User: The target is a bacterial reactive intermediate/imine deaminase, possibly one domain of it. Where does this 63-residue minibinder sit on it?

Target: MKKAVVTDKSPKAIGPYSQAVKISDLVFVSGQIGNDPKTGEMVKGGINVQTRQVLKNLNEVLKAAGTAEKNVLKVTVYLTNMEDFPVVNGIYGKFFSEPYPARATVQVTRLPKDAIIEIECIAYKSSSHGHADDEGCCGGCC

Starting binder: QEKISDEEAEELYNERMDEIDDEYFINDIEGYKEAGEELFEEFLEKYGGNEEVLEELYDYYLN

Predicted structure:
């Protein structure tokens, strides 16, 4: 049975979607845009700043799901301007580590709230330990 | 103001931004922006002869 992931450290779901859904060992994270969950507004700045906020939002959802960026398997990046890709790619490459997730990057006409970037992902989590069991014993487990 | 090549100015600016990025990254976006603004002002004061490349670097990192 699928379960919704909820956290107030990423922008709340304001429509018929969940921030993420998990089932078995998989987590499906909704596309994140550069909304600051504290203000409810798009972070002020261009692609560099917005990408950082998007990754921060994504990271908070992953944490609430009981996983982390190192367990991300697939990423889709949506841009309104493909010329922004080198900036995004630099920040992205610092956030993730080898082996990198599988990835698609596409240019679209428009994104919600006139965002210039949106990122969604699929991640793995071990169901044998759950997100509630992540003290030092998770560090010692296989 | 010091006179250095645009390439040297960019290299120094990028090295400083790497340090700022390591400190703040995605964990403190306001701190990143504030430190980036301070760096830009510092470089304009010190390397005013390179203002065009400095404005491009500012836009690259903060806009």
């Amino acid at each position: 049975m699928k379960k919704a992931v909820v956290t107030d450290k990423s922008p709340k779901a304001i429509g018929p979607y969940s921030q993420a859904v998990k089932i078995s060992d998989l987590v499906f994270v909704s596309g994140q845009i550069g909304n600051d969950p504290k203000t409810g507004e798009m972070v002020k700045g261009g692609i560099n700043v917005q990408t950082r906020q998007v990754l921060k939002n994504l990271n908070e959802v992953l944490k609430a799901a009981g996983t982390a960026e190192k367990n991300v398997l697939k990423v889709t990046v949506y841009l309104t301007n493909m010329e922004d890709f080198p900036v995004v790619n630099g920040i992205y490459g610092k956030f993730f580590s080898e082996p990198y997730p599988a990835r698609a990057t596409v240019q679209v006409t428009r994104l919600p709230k006139d965002a210039i970037i949106e990122i969604e992902c699929i991640a793995y989590k071990s169901s044998s330990h759950g997100h509630a069991d992540d003290e030092g014993c998770c560090g010692g487990c296989c | 103001q010091e006179k250095i090549s645009d390439e040297e100015a960019e290299e120094l600016y990028n090295e400083r931004m790497d340090e700022i990025d390591d400190e703040y990254f995605i964990n403190d976006i306001e701190g990143y922006k504030e430190a980036g603004e301070e760096l830009f002002e510092e470089f304009l004061e010190k390397y005013g002869g390179n203002e065009e490349v400095l404005e491009e670097l500012y836009d690259y990192y903060l806009n």

Advisor: It sits on a mostly helical patch, where the target's positively charged R52, K56 and K94 mix with nonpolar V49, I91 and F95. The structures are computed rather than measured, so every effect on binding is a prediction too.

User: Binder Y32, in helix 2, hydrogen-bonds to target N48 and R52 and lies against R52. Is predicted binding worse or better with Y32E?

Advisor: Far worse, so the starting design remains the running best. The variant has no reliable pose. Glutamate could in principle pair with arginine, but probably cannot replace tyrosine's reach and broad ring.

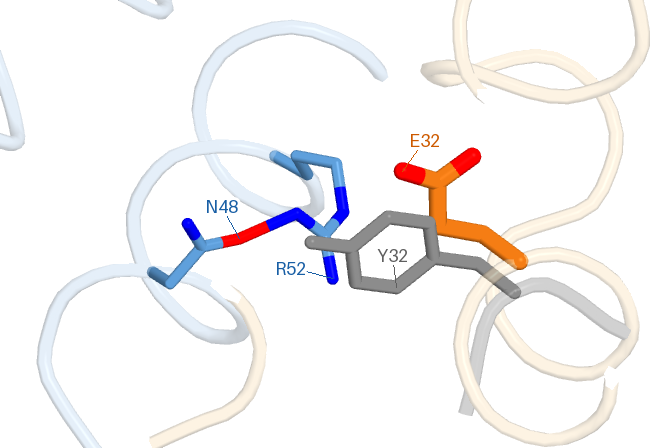
Y32E is shown near target N48 and R52, with the old side chain gray, the new one orange and target residues blue. Each close-up shows one of several predicted models, with close polar atoms joined by dashes; the text follows the consensus of the predictions, so the two can differ.

User: Binder K33 touches target V49 and hydrogen-bonds to the backbone of target K44. What is the expected affinity change for K33V?

Advisor: An increase, making this the running best. Valine loses the hydrogen bond but stays against V49, while binder L62 gains a backbone hydrogen bond with target G46. A compact nonpolar group may suit V49 better than a flexible, charged one.

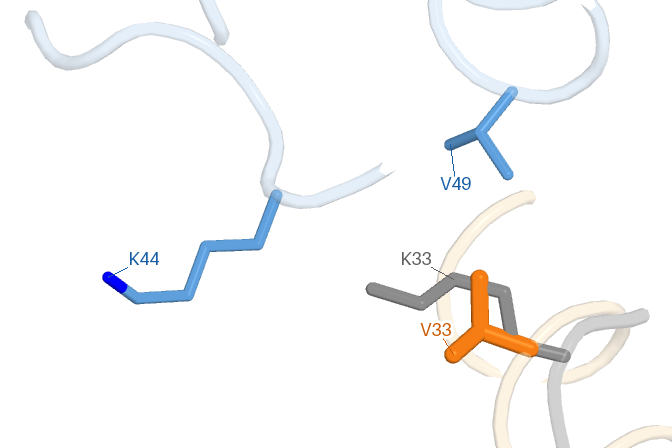
K33V is shown with target K44 and V49.

User: Binder D21, in helix 1, forms salt bridges with target R52 and K94. Would D21L strengthen the grip?

Advisor: No, the predicted grip is much weaker, and the binder's placement becomes uncertain. Leucine cannot pair with either positive charge, which likely removes an anchor.

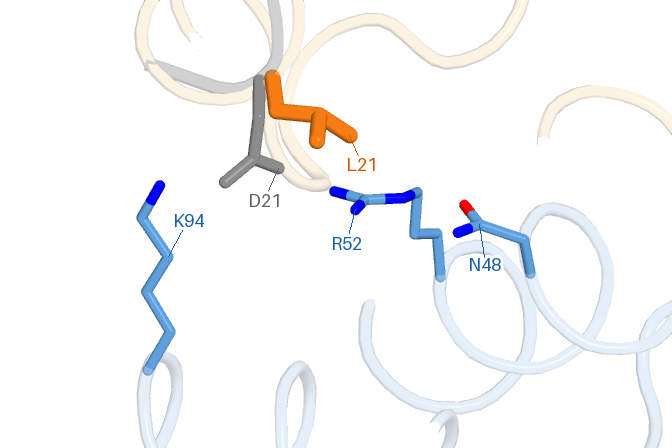
D21L is shown with target N48, R52 and K94.

User: Binder I29, in helix 2, rests against target R52, Q53 and K56. Does the I29V variant bind more tightly or more loosely than the running best?

Advisor: More tightly, by prediction, so I29V is carried forward with K33V. Valine keeps R52 and Q53 but gives up K56. The smaller branch may fit more comfortably, though the contacts alone do not explain the gain.

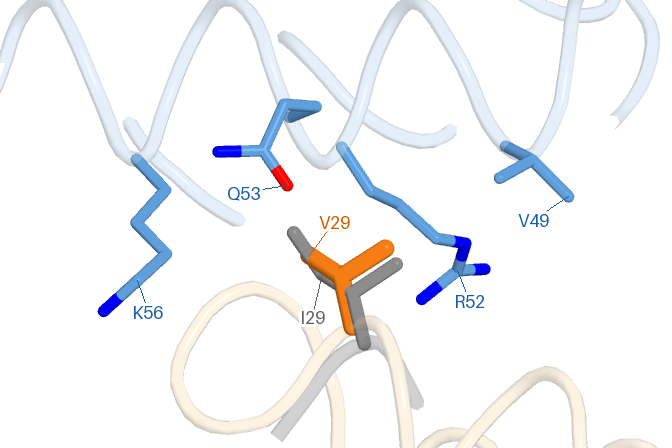
I29V is shown with target V49, R52, Q53 and K56.

User: Binder D22, in helix 1, makes a salt bridge with target K94. Is binding worse or better with D22K?

Advisor: Predicted binding is far worse, and no dependable pose emerges. Reversing the charge probably turns attraction to K94 into repulsion.

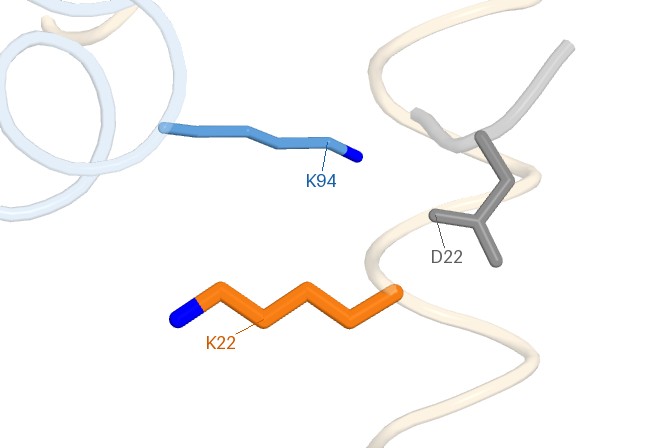
D22K is shown laid onto the earlier design's pose, beside target K94.

User: Binder Y61, in helix 3, only grazes target N48 and V49. What affinity change is expected for Y61L?

Advisor: A large decrease. The position gains a backbone hydrogen bond to N48, so the contacts do not account for the loss. Tyrosine may help support the binder's own shape.

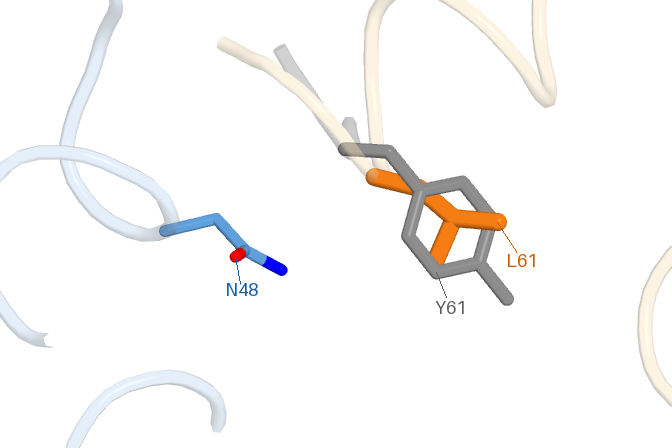
Y61L is shown with target N48.

User: Binder N27, in the loop between helices 1 and 2, brushes target K56. Would N27S strengthen the grip?

Advisor: No, modelled binding stays roughly where it is, and the mutation is not kept. Serine brushes K56 just as lightly, while binder I26 loses contact with target L55 at no evident cost.

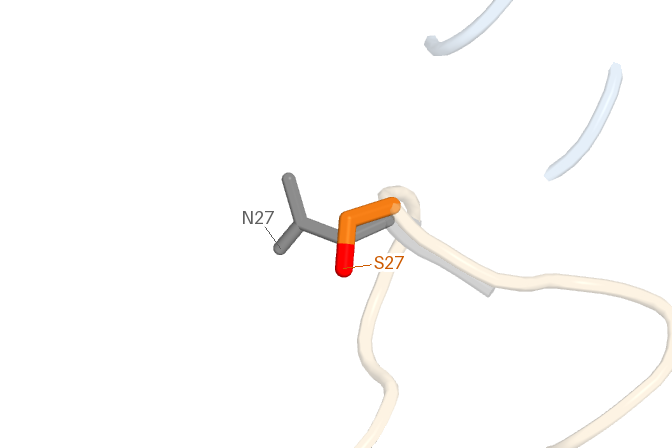
N27S is shown with no target residue near enough to draw.

User: Binder L62, in helix 3, shares a backbone-to-backbone hydrogen bond with target G46. Does the L62I variant bind more tightly or more loosely?

Advisor: It is predicted to bind more tightly, and L62I joins K33V and I29V in the running best. The same bond persists, leaving the gain unexplained by contacts. Branching nearer the backbone might settle this end of the helix.

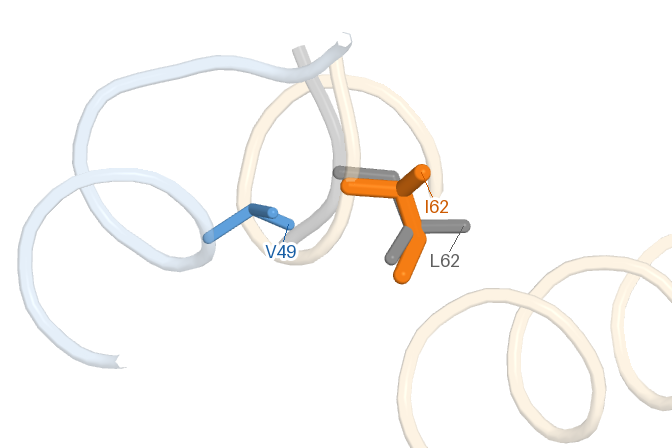
L62I is shown with target V49.

User: Binder Y32 now hydrogen-bonds to target N48 and lies against target V49 and R52. Is binding worse or better with Y32W?

Advisor: Worse, as computed. Tryptophan keeps the packing but loses the N48 bond. Binder F25 also loses its backbone hydrogen bond to R52, although binder Y60 gains one to N48. The bulkier ring, lacking a hydroxyl, probably shifts the fit.

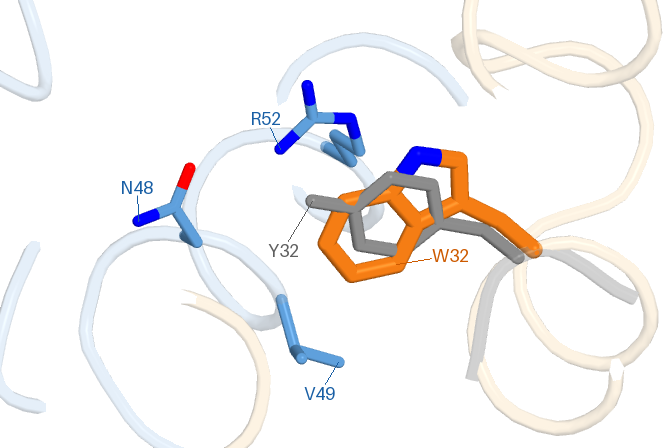
Y32W is shown with target N48, V49 and R52.

User: Binder L54, in helix 3, has no lasting contact with the target. What is the expected affinity change for L54I?

Advisor: None to speak of, so leucine stays. Isoleucine does not engage the target either, and presumably fills a similar role in the fold.

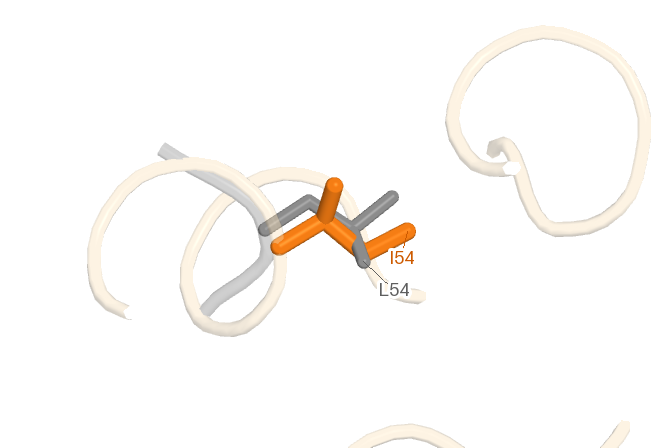
L54I is shown with no target residue near enough to draw.

User: Binder I26, in the loop after helix 1, nestles against target R52, K56 and F95. Would I26E strengthen the grip?

Advisor: No, it greatly weakens the predicted grip. Glutamate holds no stable target contact, binder F25 loses its backbone bond to R52, and binder E30 comes near the like-charged target D36. Despite the positive residues nearby, this spot seems to need nonpolar packing.

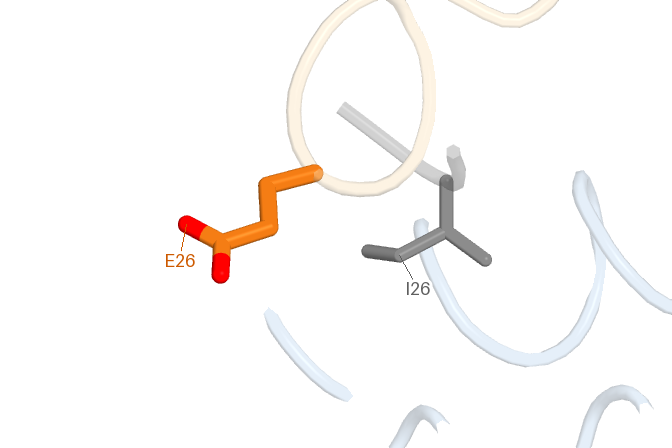
I26E is shown with the old binder laid onto the new pose and no target residue near enough to draw.

User: Binder E11, in helix 1, makes no consistent target contact. Does the E11R variant bind more tightly or more loosely?

Advisor: Neither; it is expected to bind about as well, and is not carried forward. Arginine finds no steady partner on the target either, which is probably why this charge reversal is tolerated.

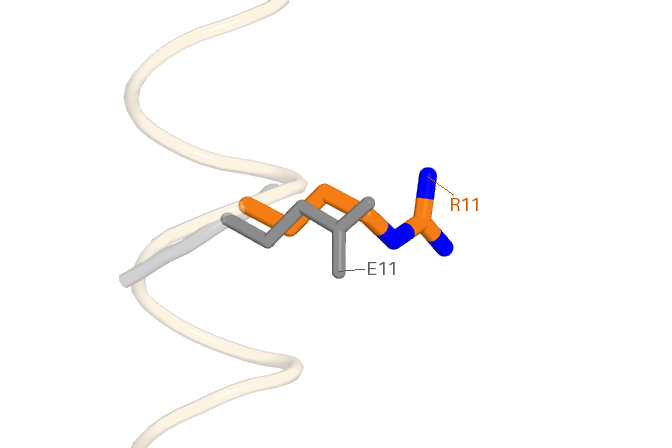
E11R is shown with no target residue near enough to draw.

User: Returning to binder I26, against target R52, K56 and F95, is binding worse or better with I26Y?

Advisor: Far worse in the prediction. Tyrosine retains those partners and adds target N59, so lost contacts are not the explanation. Its large ring and polar tip may fit less well than isoleucine's compact shape.

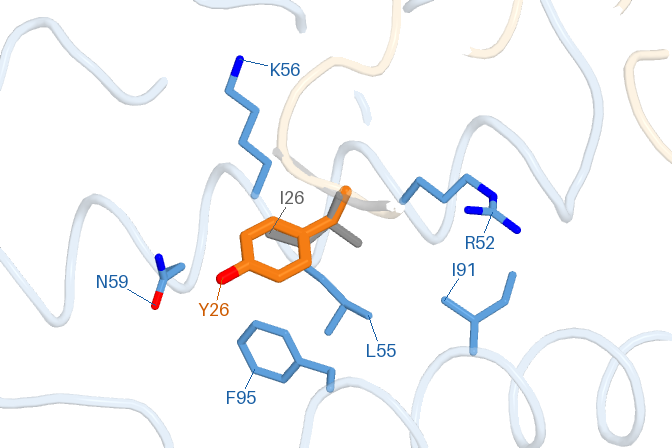
I26Y is shown with target R52, L55, K56, N59, I91 and F95.

User: Binder Y61 lightly touches target N48 and V49. What affinity change is expected for Y61I?

Advisor: A decrease. Like leucine, isoleucine gains a backbone hydrogen bond to N48 without benefiting overall. Both mutations suggest that tyrosine supplies something its target contacts do not reveal.

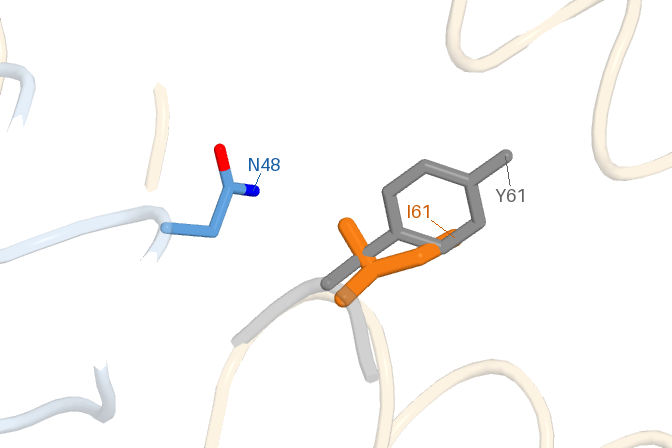
Y61I is shown with target N48.

User: Binder V29 sits against target R52 and Q53. Would V29A strengthen the grip?

Advisor: No, the modelled grip weakens, so valine stays. Alanine only skims target V43, V49 and Q53, although binder Y32 gains a hydrogen bond to R52. Valine appears to be the size that fits, with isoleucine too large and alanine too small.

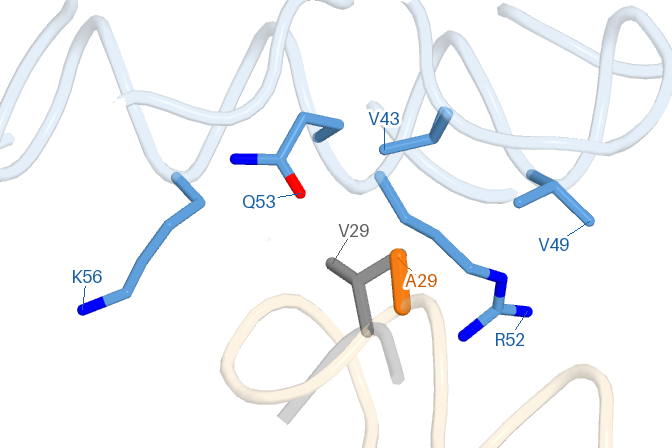
V29A is shown with target V43, V49, R52, Q53 and K56.

User: Binder Y32 still hydrogen-bonds to target N48 and contacts target V49 and R52. Does the Y32A variant bind more tightly or more loosely?

Advisor: Far more loosely, by prediction. Alanine scarcely reaches R52. Binder D22 loses its salt bridge with target K94, binder V29 its contact with target Q53, and binder I62 its bond with target G46. New links from binder D18, I26 and Y61 to target K94, N59 and N48, respectively, do not compensate. The ring likely helps hold the wider interface in position.

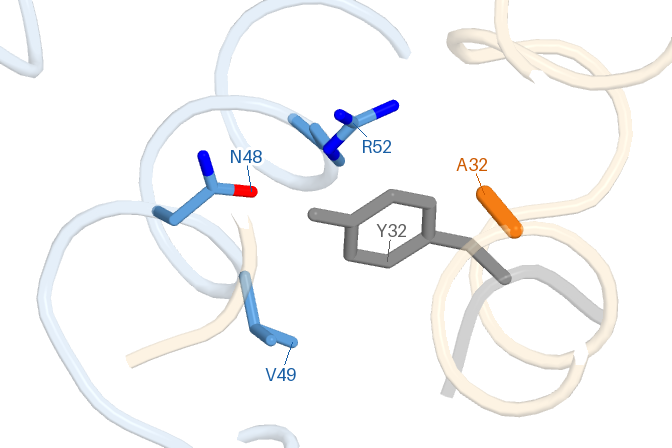
Y32A is shown with target N48, V49 and R52.

User: Which design is best overall?

Advisor: The one carrying I29V, K33V and L62I, which is predicted to bind far better than the start and has a confidently modelled interface.

Final binder: QEKISDEEAEELYNERMDEIDDEYFINDVEGYVEAGEELFEEFLEKYGGNEEVLEELYDYYIN

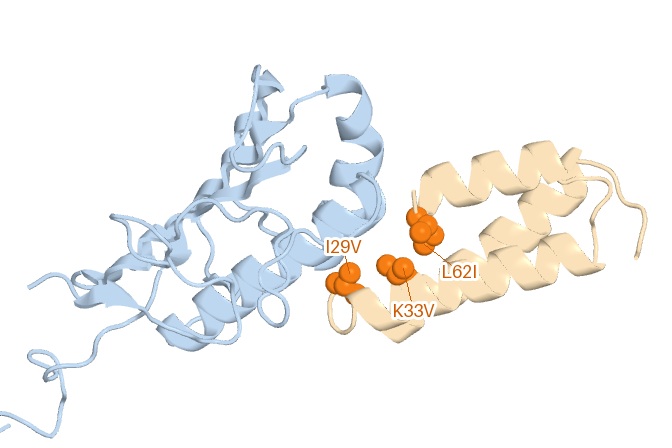
The final complex is shown with the target pale blue, the binder pale orange and side chains that differ from the start as orange spheres.

User: What does this target want from a binder?

Advisor: The predictions favor negative charges beside closely fitted nonpolar groups. Binder D21 pairs with target R52 and K94, and binder D22 with K94. Binder position 26 favors isoleucine against target R52, K56 and F95, while positions 29 and 33 favor valine. At binder position 32, tyrosine beats every replacement tried, probably by combining ring packing with a hydrogen bond to target N48. Binder Y61 and I62 are also favored, for less clear reasons.

Other modelled contacts are untested by mutation: binder F25 against target I91, K94 and F95, binder Y60 against target V87, binder E30 paired with target K38, and binder N63 bonded through its backbone to target G46.

The predictions argue against removing the binder's acids at 21 and 22, placing glutamate or a bulky ring at 26, shrinking 29 to alanine, or replacing the tyrosines at 32 and 61.